Sequence changes in a nanobody against a Micromonosporaceae ester cyclase: a stepwise note

The target is an ester cyclase from Micromonosporaceae, and the chain shown may be one domain of it. The binder is a nanobody of 113 residues. Every structure and every binding effect below, however plausible, is computed, not measured.

Target sequence: MNVNELRKLNTHFFDEVFRRRNVDAIDELLSDDFVEHTPAPGQDTGKQGAKEFIGQALAAFPDMDVEIEHEIAEGDTVATVVRFTGTHQGEFAGVPATGRKVSVYFIDVTRYRDGLCTEHWGLPDIGNLMVQLGAAPGGPR

Starting binder sequence: DVQLQASGGGSVQAGGSLRLSCVASQNILDFYTVGWYRQVPGSQRERVALIVIDLTFYAGSVEGRFTISRDNAKNSIYLQMNNLKPEDSAVYYCRARDSRAYWGQGTQVTVSS

Both chains are numbered sequentially from their first residue, so the binder numbers do not follow an antibody scheme. The site on the target is built mainly from helical residues: E5, K8, L9, H12, E16 and R20, then D24, A25, E28 and L29. Loop residues M1, R21, N22, D114 and G115 border it, with L116 on a strand. It therefore offers small greasy patches around L9 and L29, set among many charged side chains. In the starting model, binder residues 32 and 33 (CDR1), 50 to 57 (CDR2) and 95 to 98 (CDR3) supply most of the contacts, and framework R47 forms a salt bridge with target D114.

Step 1 combines V52R in CDR2 with S99R in CDR3. In the starting design V52 rests against target L9 and G115, while S99 has no steady contact with the target. Predicted binding is improved, and the pair enters the working design. R52 now forms a salt bridge with E28, its side chain hydrogen-bonds to the backbone of E28 and G115, and it lies against L29. The side chain of R99 hydrogen-bonds to the backbone of R20 and touches N22, although it sits near the like charge of R20. The whole pose shifts, and Y32 and T33 lose some hydrogen bonds. A likely reason is the added positive charge beside acidic E28, but the two replacements are not separated.

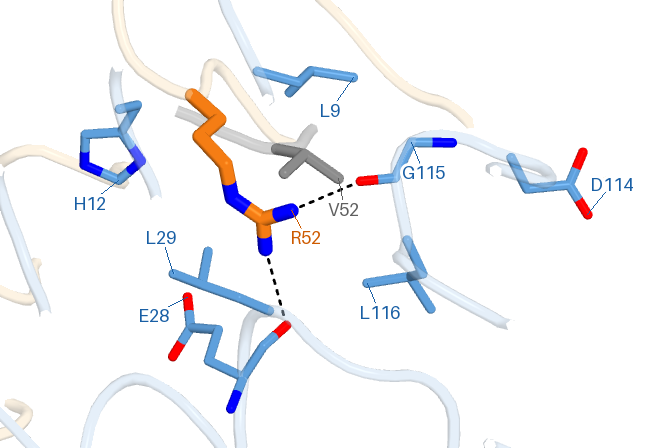
V52R with target residues L9, H12, E28, L29, D114, G115 and L116; the old side chain is gray, the new one orange and the target's residues blue. Only one of the repeated predictions is pictured each time, with dashes for its possible hydrogen bonds; only those that persist from model to model count as bonds in the text.

Step 2 tries R97A and D98S, neighbours in CDR3. The side chain of R97 hydrogen-bonds to the backbone of target D24 and lies over E28; D98 forms a salt bridge with R20, sits near the like charge of E16, and hydrogen-bonds to N22 through its own backbone. The modelled interface deteriorates, so the working design stays as it was. A97 still touches E28, and S98 keeps the backbone bond to N22, but the side-chain bond to D24 and the salt bridge to R20 are gone. Losing these polar contacts probably outweighs the relief of moving a negative charge away from E16.

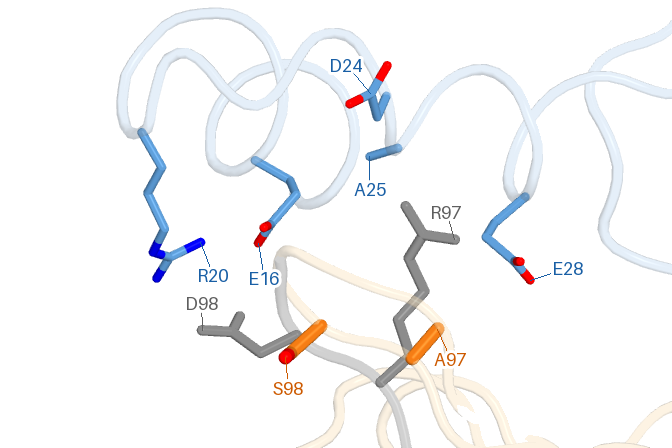
R97A and D98S with target residues E16, R20, D24, A25 and E28.

Step 3 pairs Y32Q in CDR1 with L55W in CDR2. Y32 lies against target H12 and E16, and L55 fits among E5, K8 and L9. The pair is predicted to be strongly damaging and is dropped. The model finds no dependable placement for the variant, so there are no new contacts to read. Glutamine lacks the aromatic ring of tyrosine, and tryptophan is much larger than leucine; either change could be at fault.

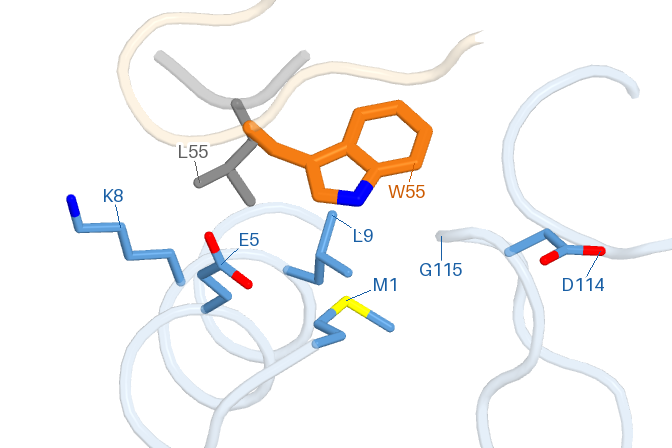
L55W, laid onto the pose of the earlier design, with target residues M1, E5, K8, L9, D114 and G115.

Step 4 makes the replacements Y32F and R52I. Y32 still touches H12 and E16, while R52 holds E28 by its salt bridge, hydrogen-bonds to the backbone of E28 and G115, and meets L29. Predicted binding is essentially unchanged, and the pair is not carried forward. F32 keeps its earlier neighbours and also reaches A25, E28 and L29; I52 gives up the polar contacts and touches L9 instead. The wider nonpolar contact may offset the lost charge pairing, which would explain why the pair is tolerated.

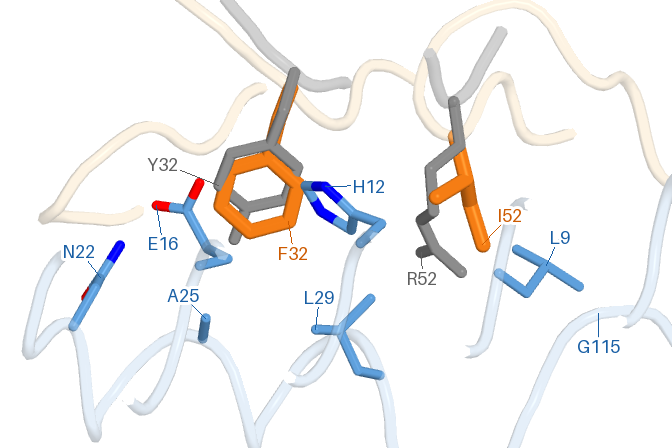
Y32F and R52I with target residues L9, H12, E16, N22, A25, L29 and G115.

Step 5 brings I53F into CDR2 and R97Y into CDR3. I53 sits against target K8 and H12; R97 bonds to the backbone of D24 and covers E28. Computed binding goes down sharply, and both replacements are discarded. Again no reliable pose emerges. Phenylalanine is bulkier than isoleucine, and tyrosine lacks the positive charge that arginine brings to this acidic corner, so either may contribute.

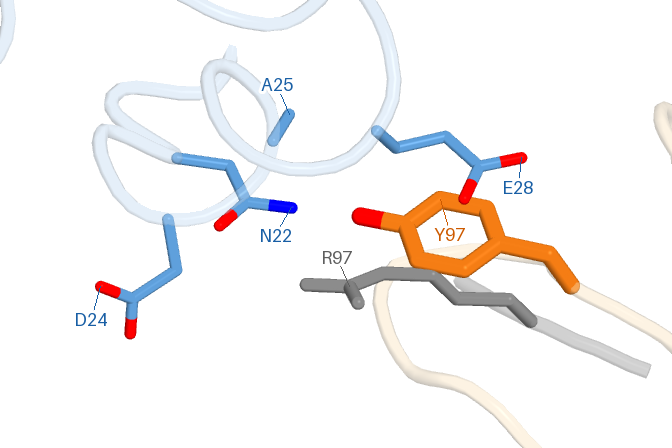
R97Y with target residues N22, D24, A25 and E28.

In step 6, Y32F returns, this time with F57I. F57 touches target L9, D114 and G115, and Y32 has its usual contacts with H12 and E16. Predicted affinity is far lower, and the working design stands. The model leaves the variant without a trustworthy placement. Since Y32F is tolerated alongside R52I in step 4, suspicion falls on the lost aromatic ring at position 57, though the pair does not prove it.

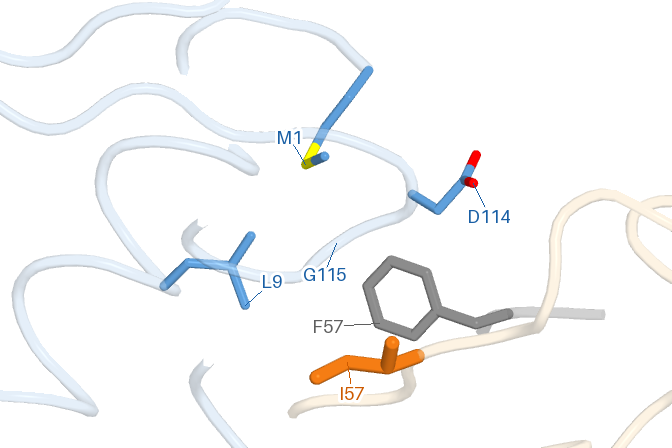
F57I with target residues M1, L9, D114 and G115.

Step 7 replaces two adjacent CDR2 residues, R52I and I53V. R52 provides the salt bridge to target E28, and I53 touches K8 and H12. The combination is predicted to be highly damaging and goes no further. No settled pose is available for comparison. The first replacement removes a charge and the second only trims a small nonpolar side chain, so the contacts do not really explain so large a fall.

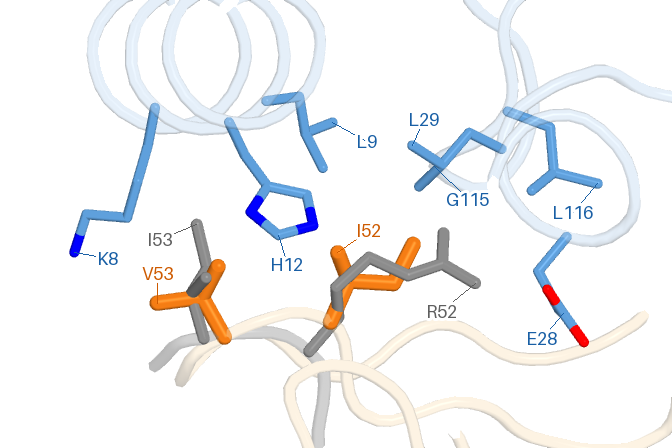
R52I and I53V with target residues K8, L9, H12, E28, L29, G115 and L116.

Step 8 joins Y32F to R95Y in CDR3. Y32 lies on target H12 and E16, while R95 forms a salt bridge with E28. The modelled interface improves, and both replacements join the working design. F32 now also touches A25 and E28; Y95 hydrogen-bonds to E28 and lies against it. F57 gains M1, whereas D98 loses its salt bridge with R20 and its closeness to E16. Tyrosine probably suits position 95 because it keeps a polar contact with E28 while adding an aromatic surface, but the credit is shared with F32.

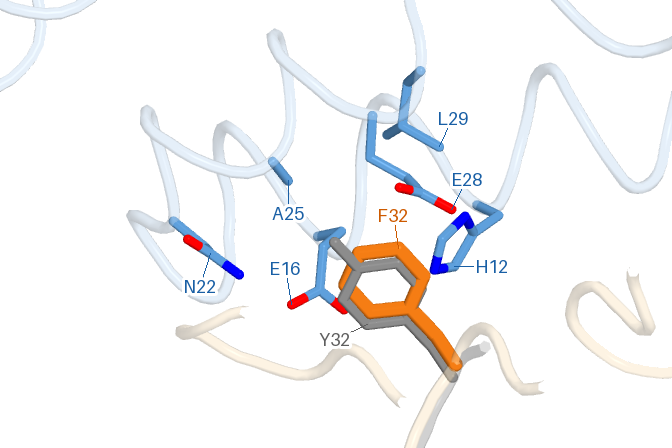
Y32F with target residues H12, E16, N22, A25, E28 and L29.

Step 9 places tyrosine at two CDR2 positions, L55Y and F57Y. L55 sits among target E5, K8 and L9, and F57 now spans M1, L9, D114 and G115. Computed binding drops steeply, so neither replacement is kept. The variant has no pose worth interpreting. Both replacements add a polar hydroxyl group where a purely nonpolar side chain meets the target, which may be part of the cost.

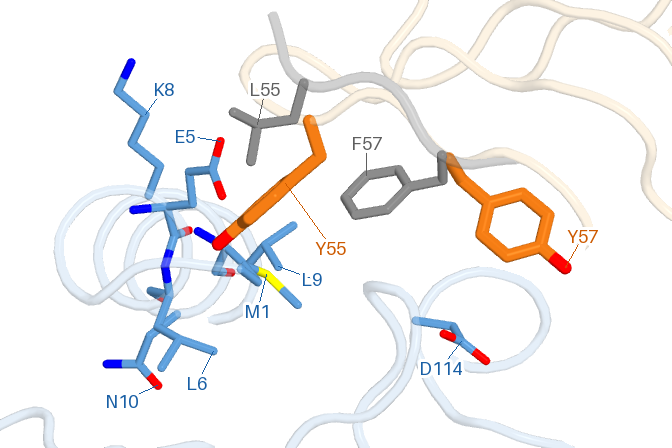
L55Y and F57Y, laid onto the pose of the earlier design, with target residues M1, E5, L6, K8, L9, N10 and D114.

Step 10 tests I53W with L55K. I53 now touches target L9 as well as K8 and H12, and L55 keeps E5, K8 and L9. Predicted affinity is much lower, and the working design is retained. No firm placement results. Tryptophan is far larger than isoleucine, and K55 would put a positive charge near that of K8; either could disturb the fit.

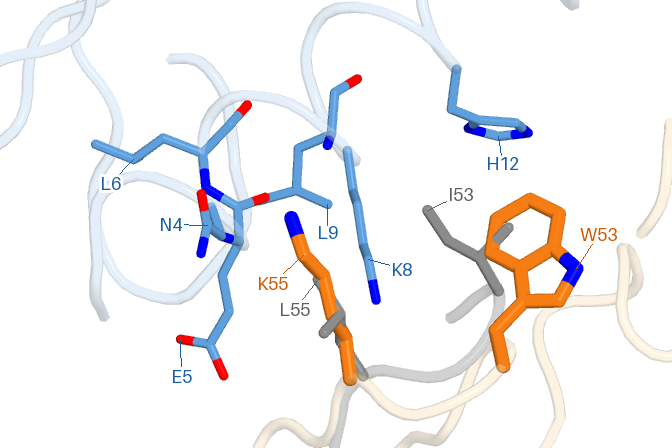
I53W and L55K, laid onto the pose of the earlier design, with target residues N4, E5, L6, K8, L9 and H12.

In step 11 the two replacements are R52L and R97Q. R52 pairs with target E28 and bonds to the backbone of E28 and G115; R97 bonds to the backbone of D24 and lies on E28. The modelled interface deteriorates badly, and the pair is rejected. The new contacts cannot be read with confidence. Together the replacements remove two positive charges from the neighbourhood of D24 and E28, a plausible reason for the loss.

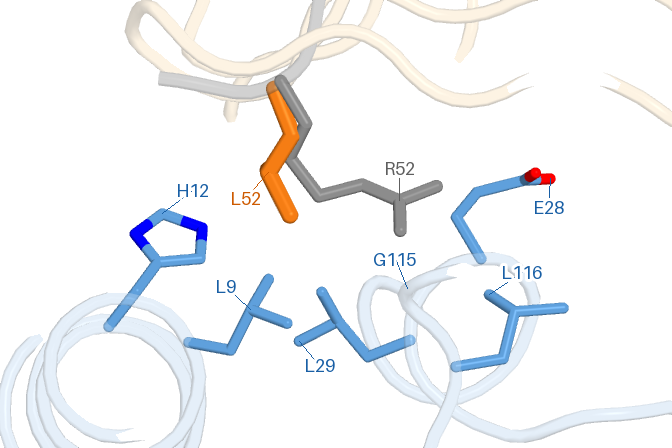
R52L with target residues L9, H12, E28, L29, G115 and L116.

Step 12 examines two conservative replacements, F57Y and R97K. F57 touches target M1, L9, D114 and G115, and R97 makes its side-chain bond to the backbone of D24 and its contact with E28. Even so, the pair is predicted to be severely damaging and is left out. No dependable pose is found. Lysine preserves the charge and tyrosine the ring, so the contacts do not account for the size of this effect.

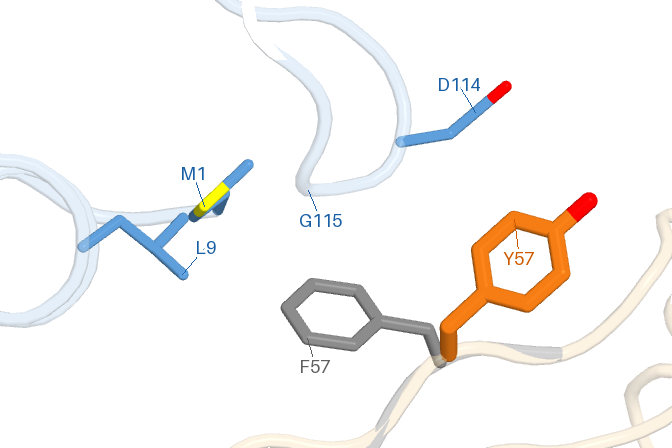
F57Y, laid onto the pose of the earlier design, with target residues M1, L9, D114 and G115.

Step 13 alters CDR2 through R52L and L55I. R52 holds E28 and meets L29, and L55 lies on E5, K8 and L9. Predicted binding is reduced, and the working design does not change. L52 touches L9 and L29 but has no polar contact; I55 keeps E5 and L9 but loses K8, and F57 no longer reaches L9. The lost charge pairing with E28 is the likeliest reason, though L55I may add to it.

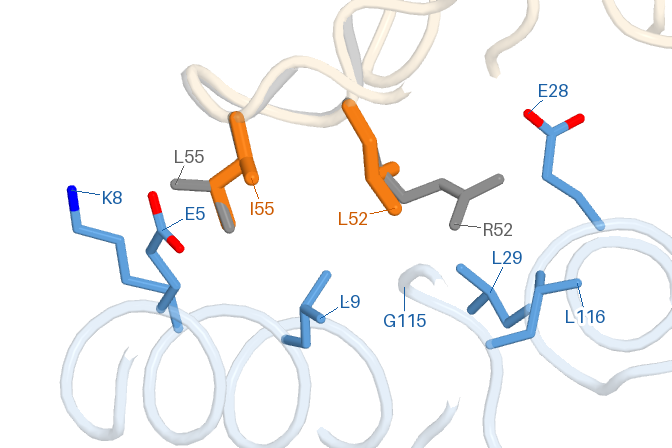
R52L and L55I with target residues E5, K8, L9, E28, L29, G115 and L116.

Step 14 keeps R52 and combines L55I with R99Q. L55 has the same three neighbours, E5, K8 and L9, while the side chain of R99 hydrogen-bonds to the backbone of R20 and touches N22. Computed binding goes down, and neither replacement is adopted. I55 again loses K8, Q99 retains only N22, and F32 lets go of E28. Glutamine is shorter than arginine, which may explain the missing bond to R20.

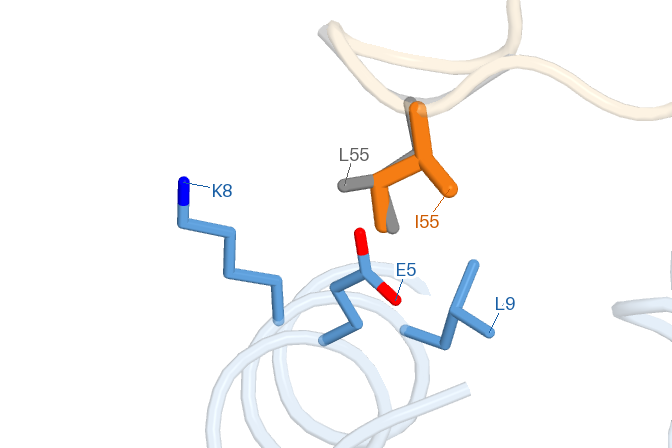
L55I with target residues E5, K8 and L9.

Step 15 sets R52I beside D54N. R52 forms its salt bridge with target E28, and D54 forms one with K8. The outcome is a steep fall in predicted affinity, and the pair is not taken up. The model offers no clear view of the variant. Each replacement removes a charge that faces an opposite charge on the target, which fits the result.

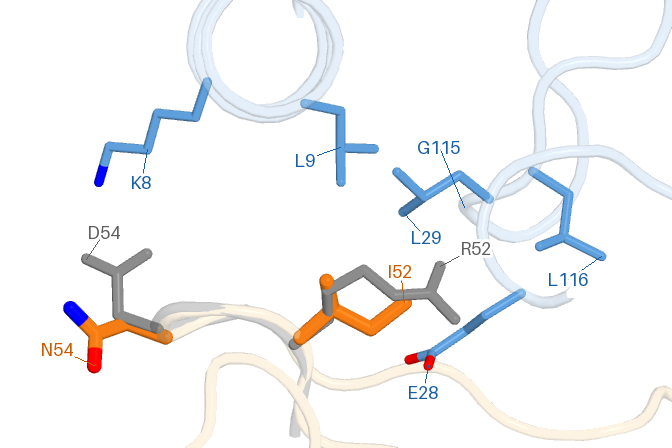
R52I and D54N with target residues K8, L9, E28, L29, G115 and L116.

The best design overall is therefore the one reached at step 8, which carries Y32F, V52R, R95Y and S99R. Its predicted binding is far better than that of the starting design, and its modelled interface is held with moderate confidence.

Final binder sequence: DVQLQASGGGSVQAGGSLRLSCVASQNILDFFTVGWYRQVPGSQRERVALIRIDLTFYAGSVEGRFTISRDNAKNSIYLQMNNLKPEDSAVYYCYARDRRAYWGQGTQVTVSS

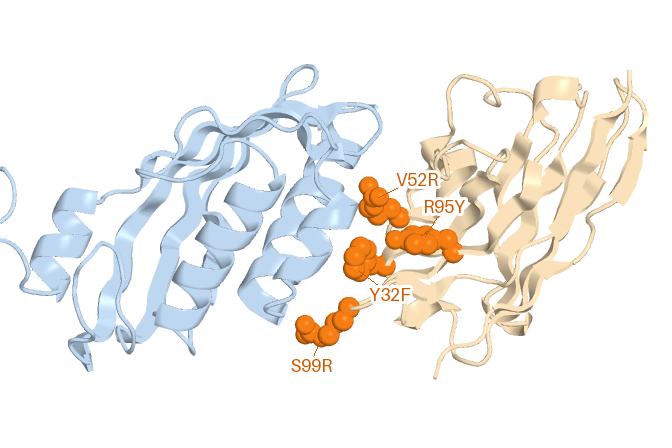
The whole final complex, target pale blue and binder pale orange, with the side chains that differ from the start (Y32F, V52R, R95Y and S99R) as orange spheres.

Taken together, the predictions favor a binder that sets compact nonpolar side chains among well-placed charges. Because every step changes two residues, each lesson below is a tendency, not an isolated effect. In CDR2, L55 against E5, K8 and L9 looks hard to replace: isoleucine accompanies a plain loss, and tryptophan, tyrosine or lysine a large one. I53 near K8, L9 and H12 and F57 near M1, L9, D114 and G115 appear just as demanding, since every replacement tried at either comes with a large loss. Arginine is favored at position 52, where it can pair with E28; leucine or isoleucine there usually goes with weaker predicted binding, the exception being R52I with Y32F. D54, opposite K8, is best left acidic. In CDR3, R97 beside D24 and E28 is worth keeping, as even lysine does poorly in its pairing. Y95 suits E28, R99 suits the backbone of R20, and D98 is a reasonable choice near N22, each on the evidence of paired changes. In CDR1, an aromatic side chain at position 32, phenylalanine in the best design, suits the surface formed by H12, E16, A25 and E28. What to avoid is extra bulk or polarity at positions 53, 55 and 57, and the loss of charges that face opposite charges on the target.